An arginine stands on a strand at this binding site, a positive charge beside an oily patch of isoleucine, phenylalanine, methionine and leucine. It belongs to our target, a bacterial peptidyl-prolyl cis-trans isomerase.

Here is the target sequence: MKFSRRQALAMVAAVSLSGMLQLAQAADAPQVLLKTSMGDIVLELNQEKAPKSVENFVQYVKSGQYNGTIFHRVIDGFMIQGGGFDKDMKEKATRAPIQNEAANGLKNDIYTIAMARTSAPHSATAQFFINTANNSMLNYPSRDGWGYAVFGKVIKGSEVVDKIKNVSTGNRGGHQNVPTTPVIIESATVIN

And here is the 64-residue minibinder we started from: MEEDEFTEEELEELEEYLRQMYLWFLMMAFDTTDPEEKKKYQKELEEVMKEYKEVREKLKKKRQ

Every structure and outcome that follows was computed, and none comes from an assay.

That arginine is the target's Arg73. The binder laid its first helix across the site, with Leu23, Trp24 and Met27 on the oily patch and Phe30 against Arg73. Each mutant was compared with the parent sequence, meaning the best design up to that point.

We began with Trp24His and Asp31Asn. The binder's Trp24 had covered the target's Met137, Leu138 and Ser142 through Asp144, while Asp31 touched Thr118 and hydrogen-bonded to Ser119 and Tyr148. Computationally, this mutant bound less well than the parent sequence. Asn31 kept the Tyr148 bond, but His24 reached only Arg143. The smaller, more polar ring probably left hydrophobic surface uncovered, though the two mutations were not separated.

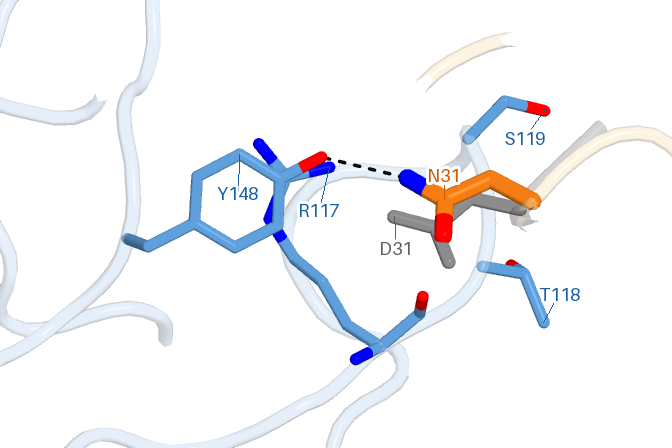
Asp31Asn near the target's Thr118, Ser119 and Tyr148, with the old side chain gray, the new one orange and target residues blue. Here and below, any dashes link polar atoms that lie close in one sampled model; the text counts only contacts that most of the models share.

Consider next Leu23Gly with Phe30Asp. The binder's Leu23 had rested on the target's Phe78 and Met137, and Phe30 on Arg73 and Ile75. The pair improved predicted binding and became the parent sequence. Gly23 only grazed Phe78, but Asp30 formed a salt bridge with Arg73, as did the binder's Asp31, which gave up its Tyr148 bond. Pairing the arginine with carboxylates plausibly helped, although either mutation could have contributed.

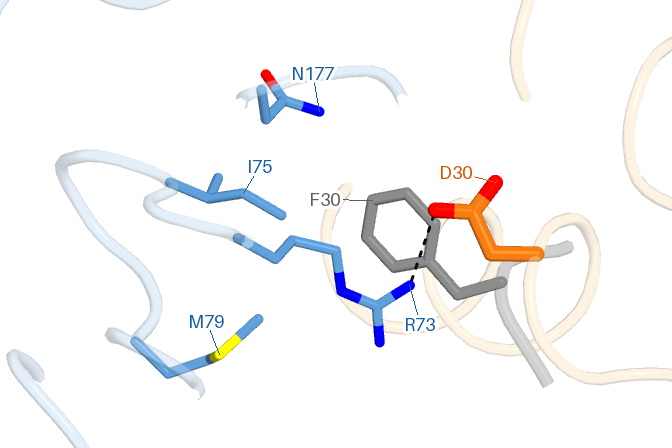
Phe30Asp with the target's Arg73, Ile75, Met79 and Asn177.

We then looked at Arg19Gln and Met27Phe. The binder's Arg19 had hydrogen-bonded to the target's Gly77, Asn134 and Asn135, and Met27 had nestled against Phe78, Leu138 and Tyr148. The prediction was much weaker binding. Gln19 lost those bonds, while Phe27 spread onto Arg73, Met79 and Phe129 and left Leu138. The shorter side chain at 19 or the rigid ring at 27 may have disturbed the fit.

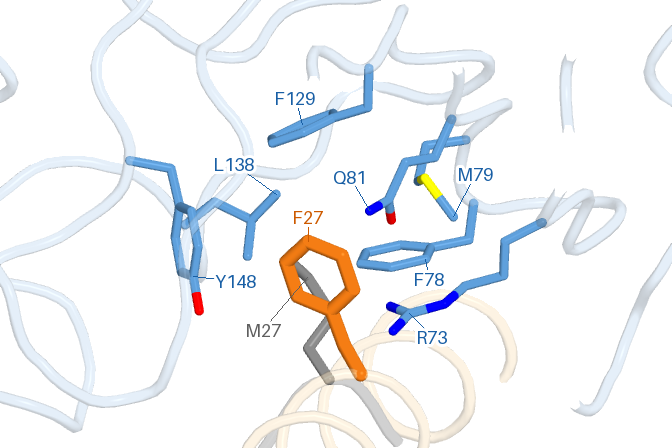
Met27Phe among the target's Arg73, Phe78, Met79, Phe129, Leu138 and Tyr148.

Modeled next were Gln20Asp and Met21Glu. The binder's Gln20 had hydrogen-bonded to the target's Ser136 and the Met137 backbone, and Met21 had leaned on Met137 and Arg143. The mutations appeared to impair binding severely, and no reliable pose emerged. Two negative charges beside a hydrophobic methionine were perhaps too costly.

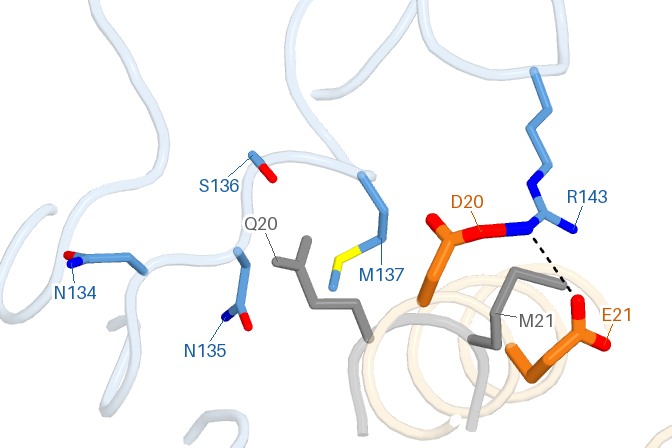
Gln20Asp and Met21Glu near the target's Ser136, Met137 and Arg143.

Gln20Asp was also tried alone, replacing the same link to the target's Ser136 and Met137. Computationally, it bound far worse than the parent sequence, again without a trustworthy pose. So this mutation was enough to do the damage. Aspartate is shorter than glutamine and cannot donate a side-chain hydrogen bond, which may explain why.

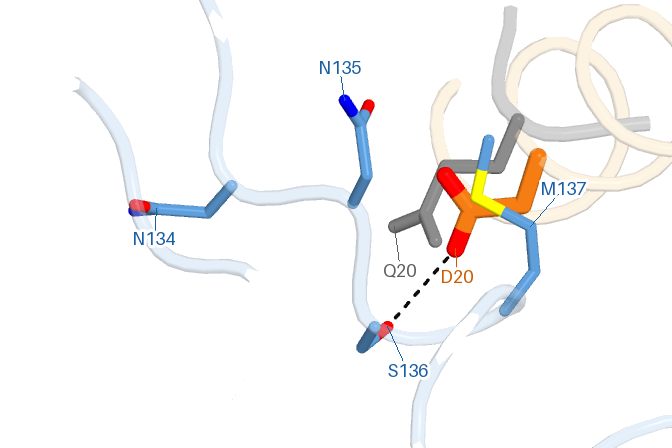
Gln20Asp beside the target's Asn134, Asn135, Ser136 and Met137.

Now consider Asp31Asn by itself. In this parent sequence, the binder's Asp31 paired with the target's Arg73, touched Thr118 and made a backbone hydrogen bond with Ser119. Predicted binding fell sharply. Asn31 held on to Thr118 and Ser119 and added Arg117 and Tyr148, but the salt bridge vanished, as did the bonds from the binder's Gln20 to the target backbone. Since the two side chains are nearly the same size, charge was the likely difference.

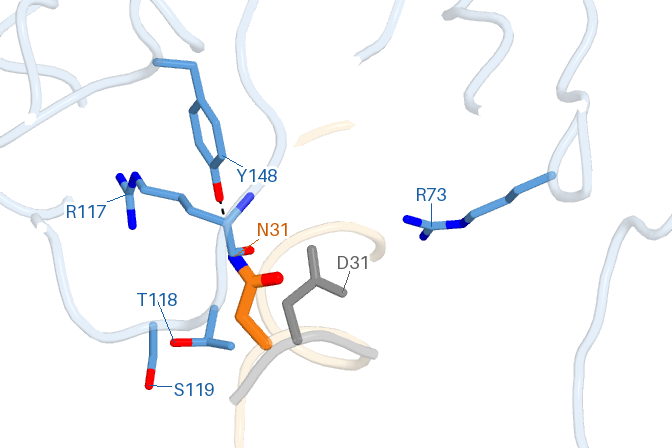
Asp31Asn with the target's Arg73, Arg117, Thr118, Ser119 and Tyr148.

We turned to Trp24Tyr, where the binder's tryptophan still spanned the target's Met137, Leu138 and Ser142 through Asp144. The prediction was stronger binding, and this became the parent sequence. Tyr24 kept Met137, Leu138 and Arg143, let go of Ser142 and Asp144, and reached Phe78. Elsewhere the binder's Phe25 met Arg143, and Arg19 lost its hydrogen bonds. Tyrosine seemed to fit the hydrophobic patch better than tryptophan, while offering more reach than histidine.

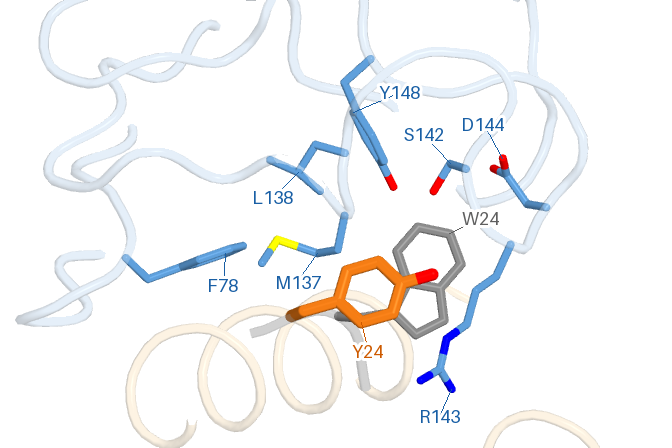
Trp24Tyr against the target's Phe78, Met137, Leu138 and Arg143.

The next model carried Met27Glu and Thr32Gln. The binder's Met27 had sat against the target's Phe78 and Tyr148, while Thr32 only brushed Ser119. Binding appeared badly impaired, with no dependable pose. Pushing a carboxylate between aromatic rings is the likelier cause, though it was not tested alone.

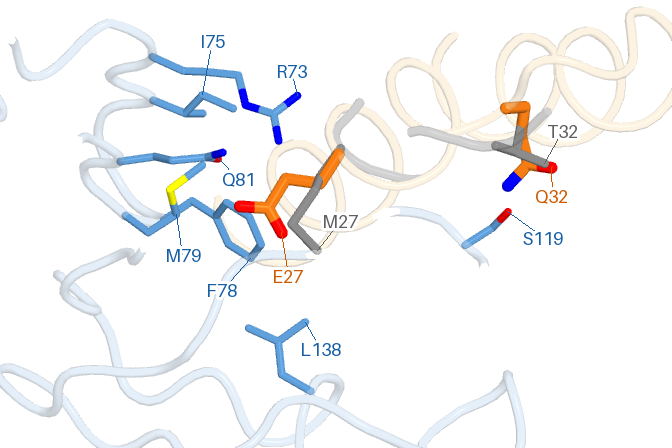
Met27Glu and Thr32Gln, laid onto the parent sequence's pose, near the target's Phe78, Met79, Ser119 and Leu138.

Then came Asp31Gly with Thr33Asp. The binder's Asp31 had engaged the target's Arg73 and the Ser119 backbone, and Thr33 had hardly reached Ser119. Computationally, the mutant bound much less well than the parent sequence and could not be placed with confidence. Losing the salt bridge probably hurt, and an acid two positions along evidently did not replace it.

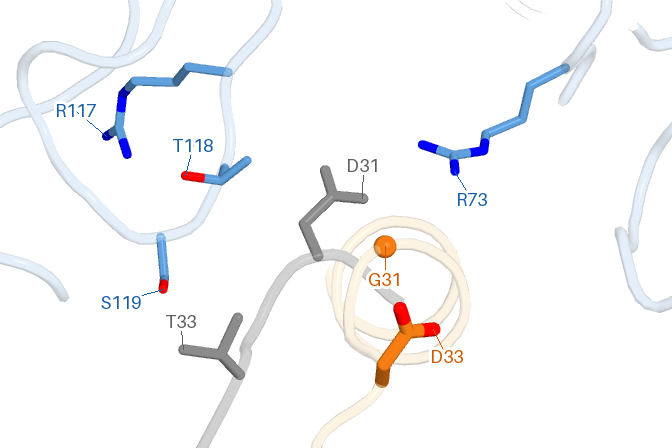
Asp31Gly and Thr33Asp near the target's Arg73, Arg117, Thr118 and Ser119.

Consider Leu26Ile with Asp31Asn. The binder's Leu26 had lain on the target's Ile75, and Asp31 had been paired with Arg73. Predicted binding was far poorer. Ile26 still met Ile75, and Asn31 contacted Thr118 and Ser119 but made no salt bridge. That echoed Asp31Asn alone, so the isoleucine need not have been responsible.

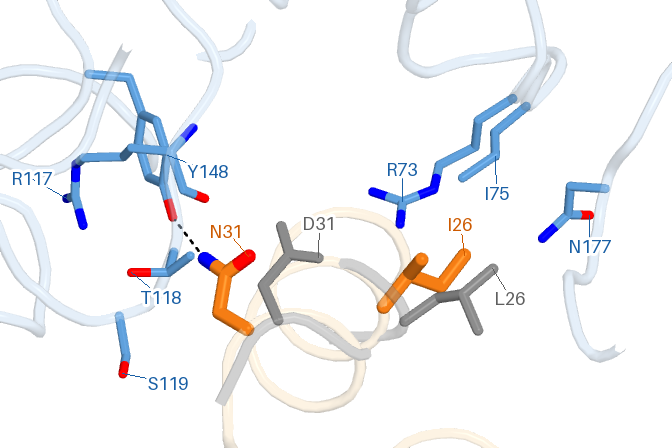
Asp31Asn and Leu26Ile with the target's Arg73, Ile75, Thr118 and Ser119.

We looked at Met27Asp and Asp31Glu, replacing the binder's contacts with the target's Phe78 and Tyr148 at one position, and Arg73 and Ser119 at the other. The prediction was a steep loss of binding, with no credible pose. Because Glu31 preserved the charge, suspicion fell on a second acid at hydrophobic position 27, although the longer glutamate could also have fitted poorly.

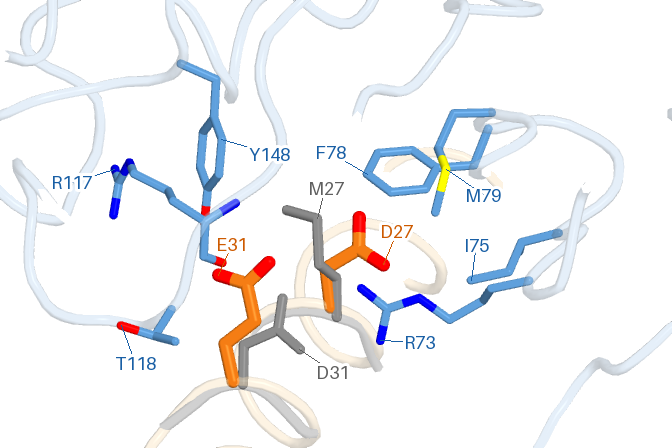
Asp31Glu and Met27Asp, laid onto the parent sequence's pose, near the target's Arg73, Phe78, Thr118 and Tyr148.

Also modeled were Asp30Gly and Glu44Met. The binder's Asp30 had formed a salt bridge with the target's Arg73, and Glu44, on the second helix, had lightly touched Arg143. Binding appeared greatly weakened. Gly30 scarcely reached Arg73, Met44 found no lasting partner, and the binder's Tyr24 slipped off Phe78. The missing salt bridge was the obvious suspect, though glycine can also loosen a helix and Met44 may have contributed.

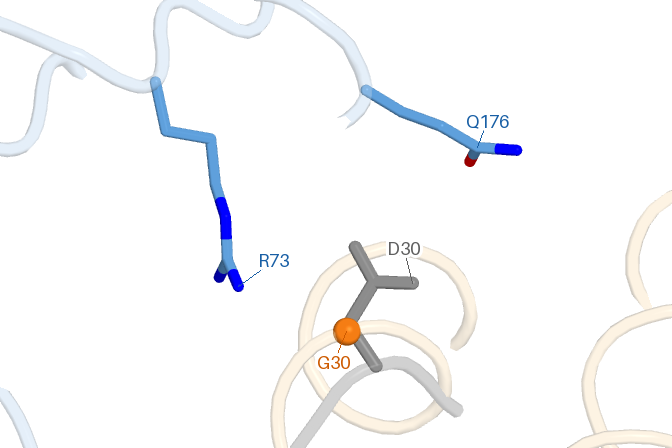
Asp30Gly beside the target's Arg73 and Gln176.

Next came Tyr22Arg with Asp30Glu. The binder's Tyr22 had made no consistent contact, while Asp30 paired with the target's Arg73. Computationally, this mutant bound better than the parent sequence, and it took that place. Arg22 formed a salt bridge with the target's Asp76 and a hydrogen bond to its backbone. Glu30 kept the Arg73 salt bridge and also packed against it, while the binder's Asp31 lost its bond to Ser119. The new charge pair, the longer acid or both may account for the gain.

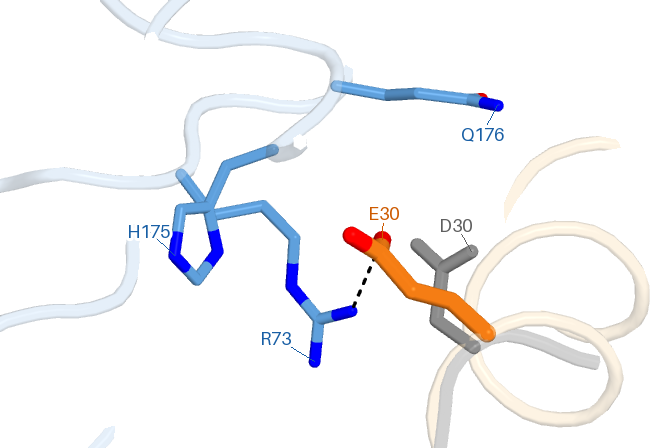
Asp30Glu with the target's Arg73, His175 and Gln176.

Consider now Asp31Gly with Gln42Lys. The binder's Asp31 had kept its salt bridge with the target's Arg73, and Gln42 had no regular partner. Predicted binding worsened. The pose shifted, Gly31 bonded to the Ser119 backbone, and Lys42 stayed unengaged. The binder's Arg22 also lost its salt bridge with Asp76, suggesting that Asp31 had helped position the helix.

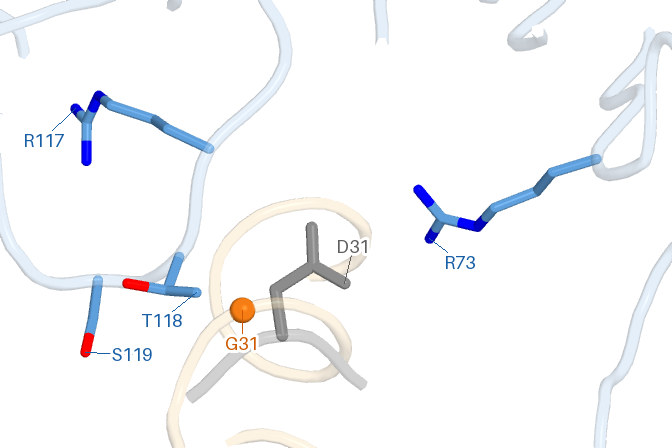
Asp31Gly near the target's Arg73, Arg117, Thr118 and Ser119.

We also paired Asp31Gly with Glu54Ala, replacing that same partner of the target's Arg73 and a second-helix residue with no stable contact. The prediction was reduced binding. Again the pose moved, Gly31 bonded to Ser119, and the salt bridge between the binder's Arg22 and the target's Asp76 broke. Ala54 made no lasting contact. The same pattern with different companion mutations pointed to Asp31Gly as the cause.

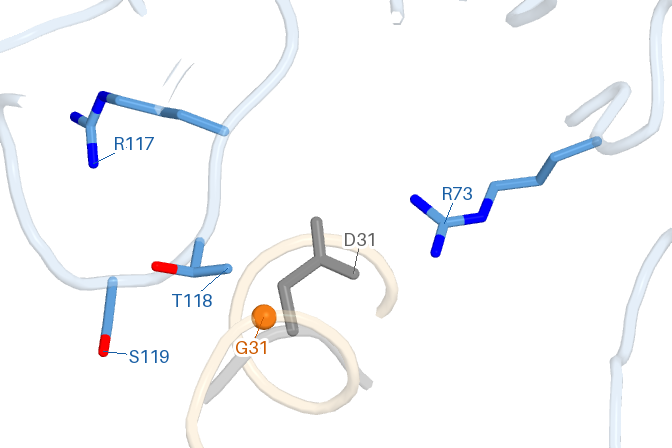
Asp31Gly with the target's Arg73, Thr118 and Ser119.

The best design overall therefore carried Tyr22Arg, Leu23Gly, Trp24Tyr and Phe30Glu, the last by way of aspartate. It was predicted to bind far better than the starting design, with a confidently modeled interface.

Its sequence was: MEEDEFTEEELEELEEYLRQMRGYFLMMAEDTTDPEEKKKYQKELEEVMKEYKEVREKLKKKRQ

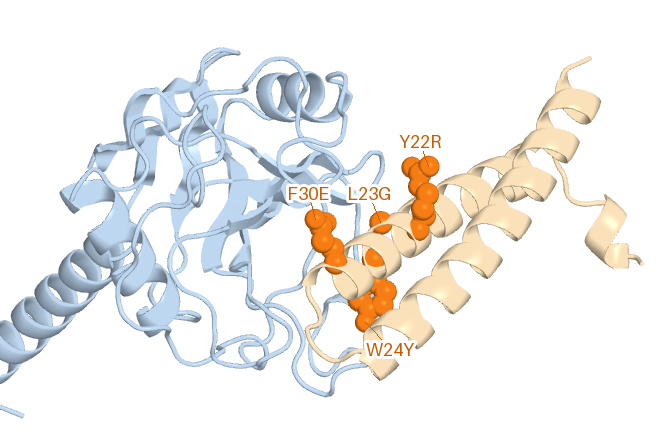
The final complex, with the target pale blue, the binder pale orange and side chains that differ from the start as orange spheres.

So what did this target want? The predictions favored acids at binder positions 30 and 31, both facing the target's Arg73. Glutamate or aspartate served at 30, and every mutant that replaced Asp31 fared worse, even when asparagine added other contacts. They also favored arginine at 22, opposite the target's Asp76, and accepted glycine at 23, though neither was tested alone.

Between the charge pairs, the predictions favored hydrophobic packing: tyrosine at 24 on the target's Phe78, Met137 and Leu138, and methionine at 27 against Phe78 and Tyr148. The binder's Met21, Phe25 and Leu26 extended that surface, Gln20 sat on the target's Ala133, and Glu44 paired with Arg143. They argued against aspartate at 20 and against removing either partner of Arg73 and, with less certainty because other mutations came along, against histidine at 24 and acids or phenylalanine at 27.